# Building a Better Binder for a TetR-Family Regulator: Worked Problems

The target is a transcriptional regulator of the TetR family from Arcobacteraceae, and the sequence used here may be one domain of it. TetR-family proteins are typically DNA-binding regulators that respond to small molecules.

Target sequence: MRKEDWMDSSLKLVSKHGVDILKIDSLCKKLKVTKGSFYHHFKSHKIFIEEILEYWYKTFTMDIIEKSKQFENNPLKQMELLNNTIYSKDLNIEIEFRAWGLRNELVLPYMEKIDKERILILRNIQDKLNPNLDEKINEEMTLLIYCKFLGTLFIQPRLSSTRNKELDDFLLNLVLSSK

The binder is a 66-residue miniprotein with three helices.

Starting design: MFERLRRRMRRFGLDEDEPLGSFARQVSKALIERHYGPRYYRLARRYLDEHPTASLRELVAFLERQ

Predicted complex (target, then binder):
């Protein structure tokens, strides 16, 4: 089992069982592997946790942003790629790690890195969509767009696909009509 | 009749003959409402929901007939 397979399998387990499944005994039991196999790949449990947090940062944020640069001159396609890719991810993983970050000092800096990078790319795209918009208004609208995404992760019951589209249409209309 | 929409979408790099992607559809609907009002927004929304491969040119042609 390669290290990347360990990361992917662990993320799937987090989605189903929450972050407590990442304890070494629980993880090895669920994956049907030995602790010896675990330590072949990871020097310690702490190193594993740091590596899975880095894997979350990479796969849910930085890889997506990097891929979107192929559309640097087409903000419509750039935004579509970002949206399609993030919504294809298992967002339960996002929810579990973000909730964990509110109570874990090791996790919180990864949340902060992720939020910084996501706001930055959204701001860049917003600048292209509305180049004449007041810079302060653009900044505020960018943050509201991101807050809307985060909010939908935690609203219960989860909003339907149709309702999410309606909110996106409403917010986009406000953004594109701003002076 | 819909030249403001067409011009702005072209500035974003849109080919008017390609199928509108999901974000381009959202931007089109927002610009339609802003410049042409809620009636045209509702017509565009319905048309796009019923025609998943619609291009901007096809959308505009439909709206011009309404």
């Amino acid at each position: 089992m390669r290290k990347e397979d360990w990361m992917d399998s662990s993320l799937k387990l987090v989605s189903k069982h929450g972050v407590d499944i990442l304890k070494i005994d629980s993880l090895c039991k669920k994956l049907k592997v030995t602790k010896g196999s675990f330590y072949h790949h990871f020097k310690s449990h702490k190193i594993f946790i740091e590596e899975i947090l880095e894997y979350w940062y990479k796969t849910f944020t930085m890889d997506i942003i990097e891929k979107s640069k192929q559309f640097e001159n087409n903000p419509l396609k750039q935004m579509e790629l970002l949206n399609n890719t993030i919504y294809s991810k298992d967002l339960n993983i996002e929810i579990e790690f973000r909730a964990w970050g509110l109570r874990n000092e090791l996790v919180l800096p990864y949340m902060e890195k992720i939020d910084k990078e996501r706001i930055l790319i959204l701001r860049n795209i917003q600048d292209k969509l509305n180049p004449n918009l007041d810079e302060k208004i653009n900044e505020e609208m960018t943050l509201l767009i991101y807050c809307k995404f985060l909010g939908t992760l935690f609203i219960q019951p989860r909003l339907s696909s149709t309702r999410n589209k309606e909110l996106d249409d409403f917010l986009l209309n406000l953004v594109l009509s701003s002076k | 009749m819909f030249e403001r929409l067409r011009r702005r979408m072209r500035r974003f790099g849109l080919d008017e003959d390609e199928p509108l992607g999901s974000f381009a559809r959202q931007v089109s609907k927002a610009l339609i409402e802003r410049h042409y009002g809620p009636r045209y927004y509702r017509l565009a929304r319905r048309y796009l929901d019923e025609h998943p491969t619609a291009s901007l040119r096809e959308l505009v042609a439909f709206l011009e007939r309404q």

The starting design lies across two neighboring parts of the target. Its first helix and the loop after it cover the target's Pro75, Leu76 and Leu129, with binder Phe12 packed against all three. Nearby, the backbone of binder Gly13 hydrogen-bonds to target Asn74, and binder Glu18 forms a salt bridge with target Lys77. The second helix runs from target Glu80 toward Leu172, Leu176 and Ser177. Binder Phe23 and Val27 supply greasy contacts there, and binder Lys29 pairs with target Asp169. The third helix adds polar contacts from binder Tyr41 and Arg45 to target Asp169 and Glu166.

Structures and outcomes alike are computed, not measured, so any predicted effect on binding may be mistaken. Each problem below changes the best design so far, called the template.

## 1. Gln26 to Lys with Arg34 to Trp

Problem: Both mutations sit on the binder's second helix. Do Gln26 to Lys and Arg34 to Trp, made together, hurt the binder's predicted binding?

Solution: Yes, they are predicted to hurt it badly, and the template stays as it was. In the template, Gln26 only grazes target Asp168, Asp169 and Leu172. Arg34 does more: its side chain hydrogen-bonds to the backbone of target Leu176 and packs on Leu176 and Ser177, though it also sits near the like-charged Lys179. The model finds no reliable placement for the new design. Tryptophan lacks arginine's charge and is bulky and flat, which may suit this polar edge poorly, but the two mutations are not separated.

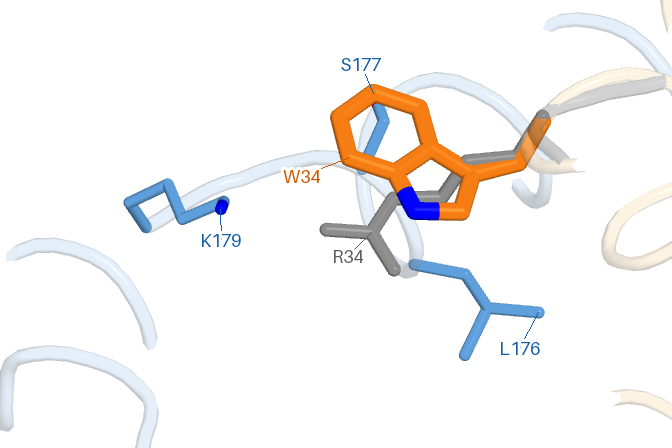
Close-up of Arg34 to Trp laid onto the earlier design's pose, with target Leu176, Ser177 and Lys179 in blue, the old side chain in gray and the new one in orange. Dashes in these pictures mark polar contacts in a single prediction; the text follows the consensus of the predictions, so the two can differ.

## 2. Phe12 to Leu with Arg34 to Lys

Problem: Phe12 is on the first helix and Arg34 on the second. Evaluate Phe12 to Leu plus Arg34 to Lys: better binder, worse binder, or equivalent?

Solution: Better binder, by prediction, and this design becomes the template. Leu12 still packs on target Pro75, Leu76 and Leu129, as Phe12 did. Lys34 keeps the hydrogen bond to the backbone of target Leu176 and the packing on Leu176 and Ser177, but no longer crowds target Lys179. Easing that like-charge contact may help. There are costs: binder Arg8 loses its hydrogen bond to target Asn130, and binder Lys29 now sits near target Lys165. The gain belongs to the pair.

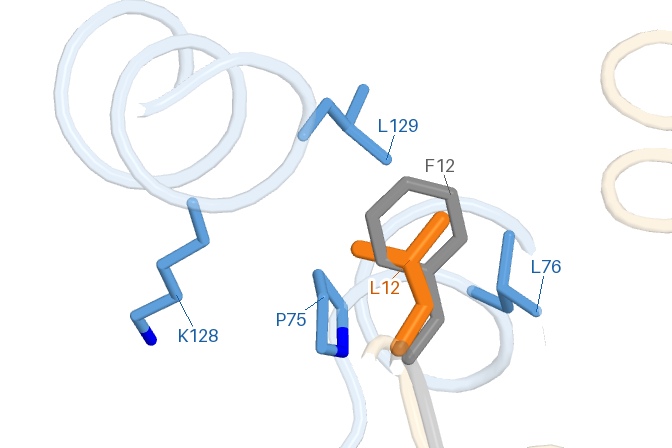
Close-up of Phe12 to Leu, with target Pro75, Leu76, Lys128 and Leu129.

## 3. Gly13 to Ala with Lys29 to Leu

Problem: Gly13 is in the loop after the first helix, and Lys29 is on the second helix. Answer with up, down, or flat: how does the design with Gly13 to Ala and Lys29 to Leu affect predicted binding?

Solution: Down, and by a large margin in the prediction, so the template is kept. Gly13 makes a backbone hydrogen bond to target Asn74, while Lys29 forms a salt bridge with target Asp169 despite having target Lys165 close by. With both changed, no dependable pose emerges. Leucine carries no charge and cannot pair with Asp169, which probably contributes, but the share owed to each mutation is unknown.

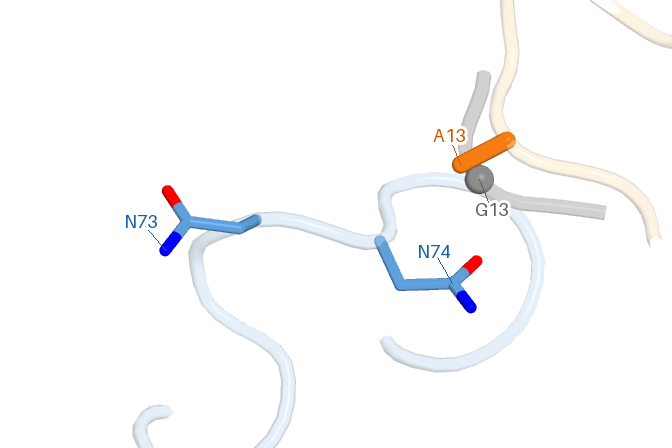
Close-up of Gly13 to Ala, with target Asn73 and Asn74.

## 4. Gly13 to Thr

Problem: The same loop position is now changed alone. Does Gly13 to Thr hurt the binder's predicted binding?

Solution: Yes, the predicted loss is large, and the template does not change. The glycine's backbone hydrogen bond to target Asn74 is the contact at stake, and the model cannot place the threonine design with any confidence. Glycine has no side chain, so even a modest one may be too much where the loop runs this close to the target. With a single mutation, the predicted loss belongs to this position.

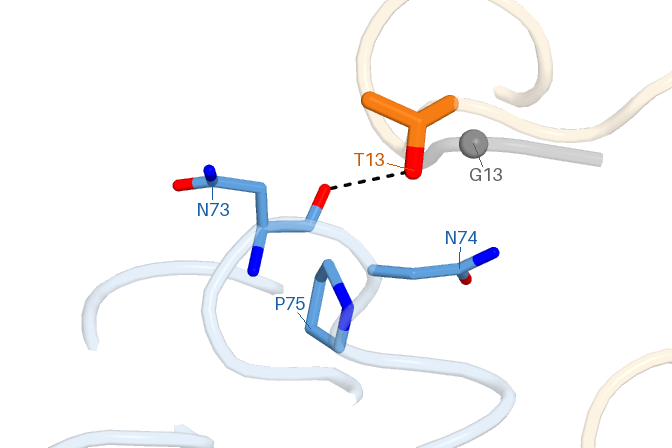
Close-up of Gly13 to Thr, with target Asn73, Asn74 and Pro75.

## 5. Leu12 to His

Problem: Position 12, on the first helix, faces a greasy patch of the target. Evaluate Leu12 to His: better binder, worse binder, or equivalent?

Solution: Worse binder, according to the prediction, so Leu12 stays in the template. Leucine packs on target Pro75, Leu76 and Leu129. Histidine keeps the contacts with Leu76 and Leu129 but gives up Pro75, and neighboring binder Leu14 also loses its packing on Leu76. Histidine is more polar than leucine, a likely reason it suits this patch less well.

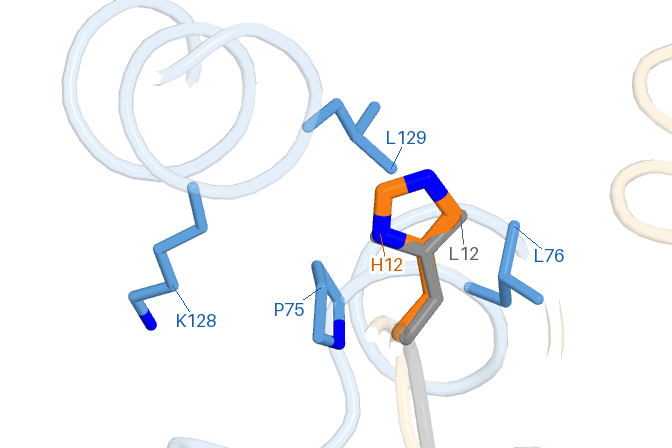
Close-up of Leu12 to His, with target Pro75, Leu76, Lys128 and Leu129.

## 6. Lys29 to Glu

Problem: This mutation reverses the charge at a second-helix position. Answer with up, down, or flat: how does the Lys29 to Glu design affect predicted binding?

Solution: Down, with a plain predicted loss, and the template is retained. Lys29 has a salt bridge with target Asp169 and a less favorable neighbor in target Lys165. Glutamate could in principle suit Lys165, but it would set a negative charge near Asp169, and that repulsion may outweigh any benefit. The model gives no trustworthy pose, so the new contacts cannot be read.

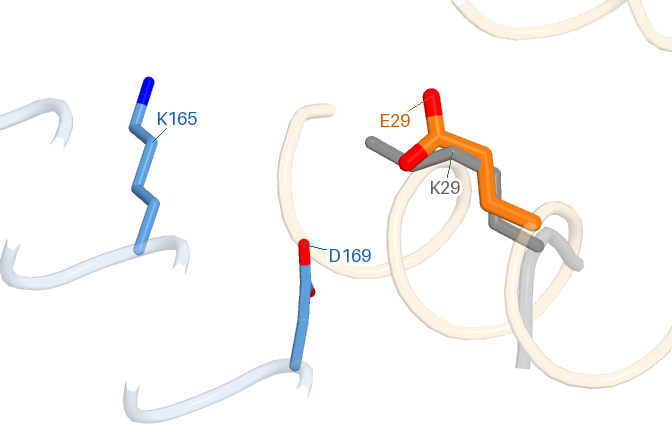
Close-up of Lys29 to Glu, with target Lys165 and Asp169.

## 7. Val27 to Trp with Lys34 to Ser

Problem: Both residues lie on the second helix, Val27 against greasy target side chains and Lys34 nearer the polar edge. Do Val27 to Trp and Lys34 to Ser together hurt predicted binding?

Solution: Yes, they are predicted to hurt it severely, and neither is carried forward. Val27 packs on target Leu76 and Leu172. Lys34 hydrogen-bonds to the backbone of target Leu176 and packs on Leu176 and Ser177. The changed design has no settled pose. Tryptophan is far larger than valine and may not fit the same space, while serine is too short to replace lysine's reach. Either could be at fault.

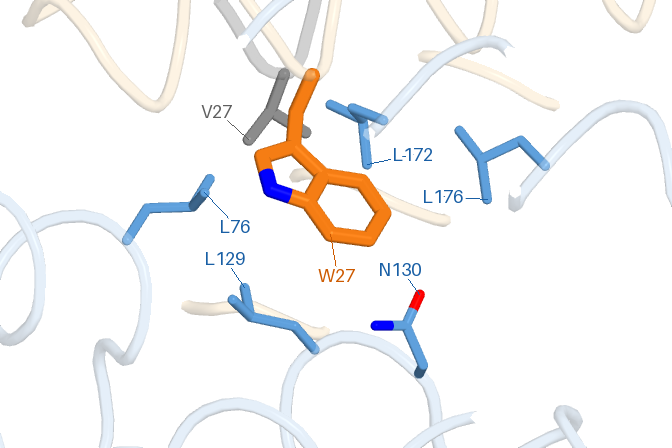
Close-up of Val27 to Trp, with target Leu76, Leu129, Asn130, Leu172 and Leu176.

## 8. Leu12 to Gln with Gly13 to Ala

Problem: These adjacent mutations fall where the first helix gives way to the loop. Evaluate Leu12 to Gln plus Gly13 to Ala: better binder, worse binder, or equivalent?

Solution: Worse binder, and much worse in the prediction, so the template stands. The template has Leu12 against target Pro75, Leu76 and Leu129, with the backbone of Gly13 bonded to target Asn74. The model is unsure where the new design sits. Glutamine is polar and probably a poor match for the greasy patch, but the alanine beside it may matter just as much.

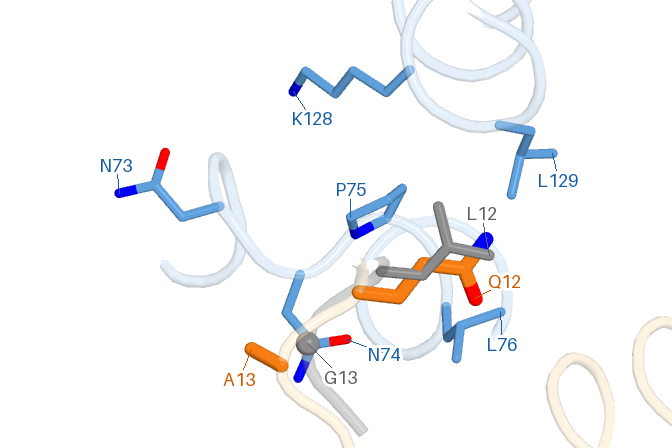
Close-up of Leu12 to Gln and Gly13 to Ala laid onto the earlier design's pose, with target Asn73, Asn74, Pro75, Leu76, Lys128 and Leu129.

## 9. Gln26 to Met with Tyr41 to Arg

Problem: Gln26 is on the second helix and Tyr41 on the third, both near target Asp169. Answer with up, down, or flat: how does the design with Gln26 to Met and Tyr41 to Arg affect predicted binding?

Solution: Up, in the model's estimate, and both mutations enter the template. Gln26 made only light contact with the target, whereas Met26 packs on target Lys165, Asp168 and Asp169. Tyr41 merely brushed Asp169, whereas Arg41 forms a salt bridge with it and also hydrogen-bonds to and packs on target Asn173. Arginine's positive charge suits this acidic spot, a likely part of the gain. Elsewhere contacts shift both ways: binder Ala30 gains packing on target Leu176, while binder Ala24 loses Leu76. The two mutations are not tested apart.

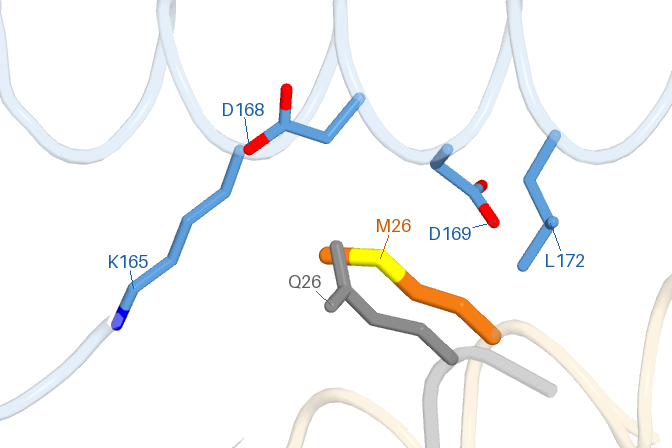
Close-up of Gln26 to Met, with target Lys165, Asp168, Asp169 and Leu172.

## 10. Ser22 to Pro

Problem: Ser22 sits at the start of the second helix, beside target Glu80. Does Ser22 to Pro hurt the binder's predicted binding?

Solution: Yes, it is predicted to hurt binding, and Ser22 remains in the template. Serine hydrogen-bonds to target Glu80 through both its backbone and its side chain. Proline only packs on Glu80, although binder Phe23 gains packing there too. Proline has neither a hydroxyl group nor the usual backbone N–H, which probably explains why both hydrogen bonds vanish.

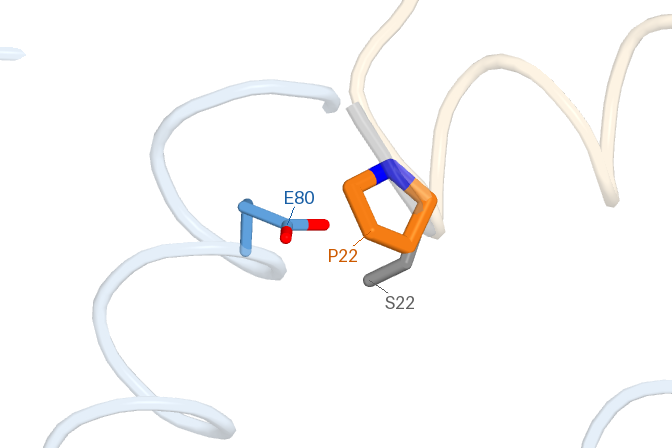
Close-up of Ser22 to Pro, with target Glu80.

## 11. Val27 to Ser with Glu33 to Asp

Problem: Both mutations shorten side chains on the second helix. Evaluate Val27 to Ser plus Glu33 to Asp: better binder, worse binder, or equivalent?

Solution: Worse binder, with a large predicted drop, and the template is untouched. Val27 packs on target Leu76 and Leu172, and Glu33 hydrogen-bonds to target Asn173. Once both are changed, the modelled pose is no longer reliable. Serine is smaller and more polar than valine, so it likely fills the greasy site poorly. Aspartate keeps the charge but is shorter, and its separate effect is unknown.

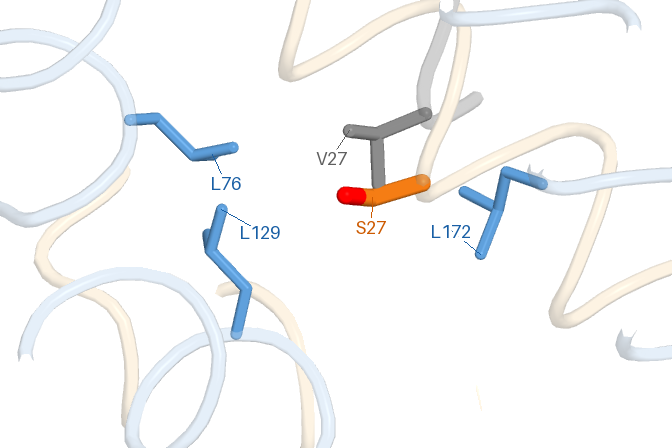
Close-up of Val27 to Ser, with target Leu76, Leu129 and Leu172.

## 12. Leu14 to Ala

Problem: Leu14 lies in the loop near target Leu76. Answer with up, down, or flat: how does the Leu14 to Ala design affect predicted binding?

Solution: Up, by prediction, and Ala14 joins the template. Leucine had only a glancing contact with target Leu76, and alanine has much the same. Around it, binder Ala24 regains packing on Leu76 and binder Ala30 gains packing on target Asn173, while the side chain of binder Ser22 loses its hydrogen bond to target Glu80. These small, mixed shifts do not clearly explain the gain.

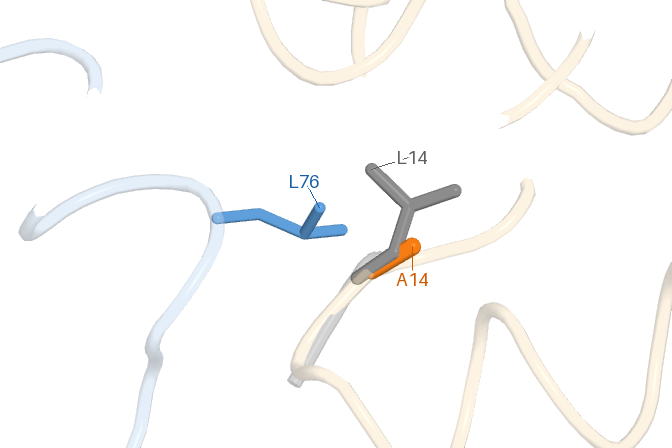
Close-up of Leu14 to Ala, with target Leu76.

## 13. Ala14 to Leu with Glu18 to Asp

Problem: Both residues are in the loop between the first two helices, and the first mutation restores an earlier side chain. Do Ala14 to Leu and Glu18 to Asp together hurt predicted binding?

Solution: Yes, the prediction is a plain loss, and the template keeps Ala14 and Glu18. Leu14 now packs on target Leu76, but binder Ala24 loses its own packing there. Glu18 had a salt bridge with target Lys77, and Asp18 holds no lasting contact with the target. Aspartate has the same charge on a shorter side chain, so reach may be the problem. Restoring leucine may also carry a cost, as the previous comparison suggests.

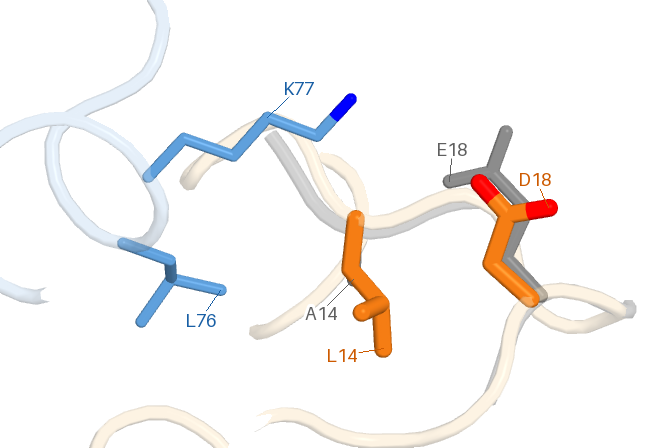
Close-up of Glu18 to Asp and Ala14 to Leu, with target Leu76 and Lys77.

## 14. Lys29 to Tyr with Lys34 to Asn

Problem: Two lysines on the second helix are replaced by uncharged residues. Evaluate Lys29 to Tyr plus Lys34 to Asn: better binder, worse binder, or equivalent?

Solution: Worse binder, by a wide predicted margin, so both lysines stay. Lys29 held a salt bridge with target Asp169, while Tyr29 scarcely meets it. Asn34 still packs on target Ser177, as Lys34 did. Binder Arg45 picks up a salt bridge with Asp169, but binder Met26 loses packing on target Lys165 and binder Glu33 loses its hydrogen bond to target Asn173. The lost charge at position 29 is a plausible cause, though the size of the drop is not fully explained by these contacts.

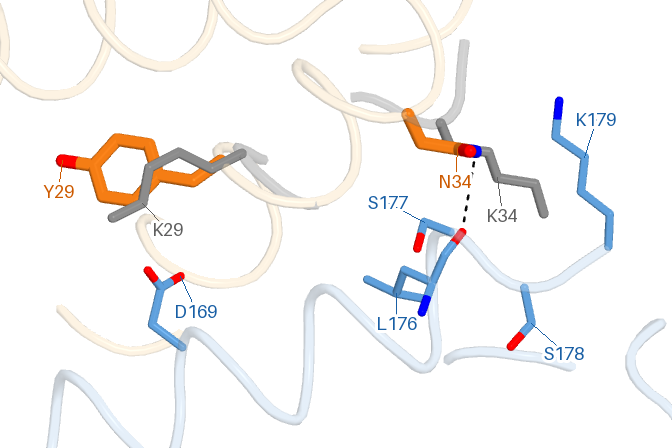
Close-up of Lys34 to Asn and Lys29 to Tyr, with target Asp169, Leu176, Ser177, Ser178 and Lys179.

## 15. Leu12 to Pro with Arg41 to Ala

Problem: One mutation is in the first helix, the other in the third. Answer with up, down, or flat: how does the design with Leu12 to Pro and Arg41 to Ala affect predicted binding?

Solution: Down, and steeply in the prediction, leaving the template as it is. Leu12 packs on target Pro75, Leu76 and Leu129. Arg41 pairs with target Asp169 and hydrogen-bonds to and packs on target Asn173. The model offers no firm pose for the replacement. Alanine has no charge to pair with Asp169, and proline tends to disturb helices, so both may contribute.

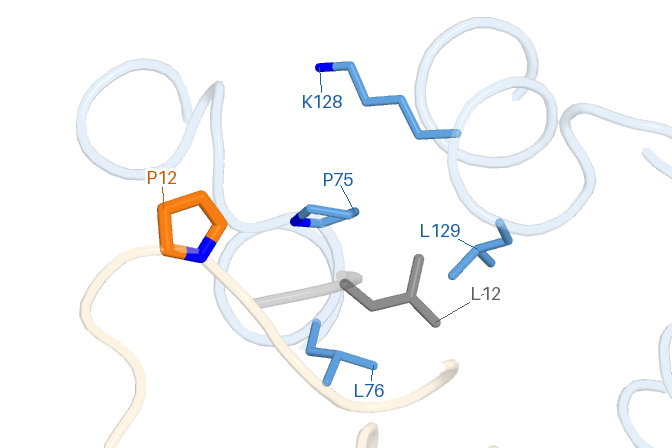
Close-up of Leu12 to Pro laid onto the earlier design's pose, with target Pro75, Leu76, Lys128 and Leu129.

## 16. Met1 to Pro with Gly21 to Leu and Glu33 to Gln

Problem: Met1 is at the chain's start, Gly21 in the loop just before the second helix, and Glu33 on that helix. Do Met1 to Pro, Gly21 to Leu and Glu33 to Gln together hurt predicted binding?

Solution: No, the trio is predicted to help, and all three mutations enter the template. Position 1 has no lasting target contact before or after. Gly21 barely reached target Glu80, while Leu21 packs on it; a larger side chain offers more surface to do so. Gln33 keeps the packing on target Ser177 and hydrogen-bonds to it, in place of Glu33's hydrogen bond to target Asn173. Binder Ala30 loses its packing on Asn173. Which mutation matters most is not known.

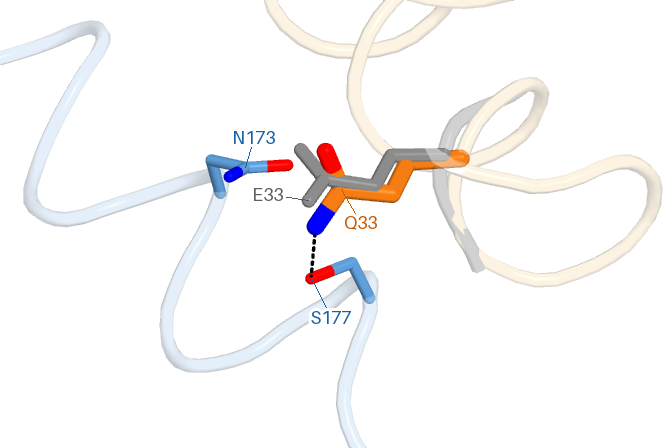
Close-up of Glu33 to Gln, with target Asn173 and Ser177.

## The final design

This last template is the best design overall, and it is predicted to bind far better than the starting design, with a confidently modelled interface.

Final design: PFERLRRRMRRLGADEDEPLLSFARMVSKALIQKHYGPRYRRLARRYLDEHPTASLRELVAFLERQ

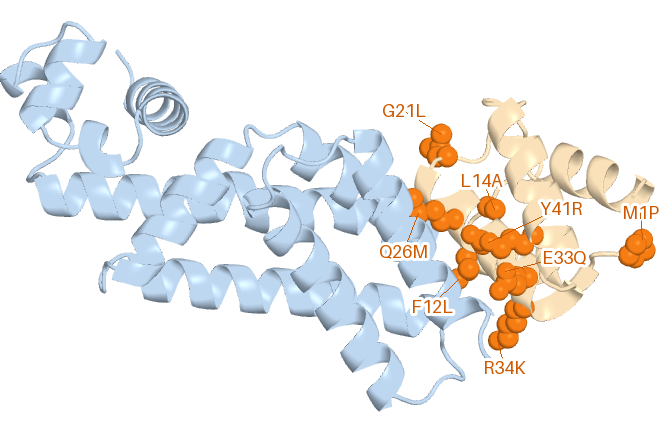
The whole final complex, with the target in pale blue, the binder in pale orange and the side chains that differ from the start shown as orange spheres.

## What this target wants from a binder

The predictions favor a greasy residue at binder position 12, facing target Pro75, Leu76 and Leu129. Leucine serves well there, and histidine alone is predicted to be worse. Next to it, Gly13 looks hard to replace: threonine alone brings a large predicted loss, and alanine fares badly in both of its pairings. A small alanine is favored at position 14, although the contacts do not show why.

At the start of the second helix, Ser22 is worth keeping for its backbone hydrogen bond to target Glu80, and proline should be avoided. Val27 suits the greasy ground around target Leu76, Leu172 and Leu176. Tryptophan and serine both fail there in the predictions, though always with a second mutation.

Target Asp169 calls for positive charge. Lys29 supplies it, and reversing that charge is predicted to weaken binding. Arg41 appears to add to it, and Met26 packs alongside, but those two arrived together. Lys34 is the favored choice near target Ser177, with tryptophan, serine and asparagine all faring poorly in paired tests. Glu18 is best kept opposite target Lys77, with the caution that aspartate was tried only alongside another mutation. Leu21 and Gln33 are promising, but their separate worth remains open.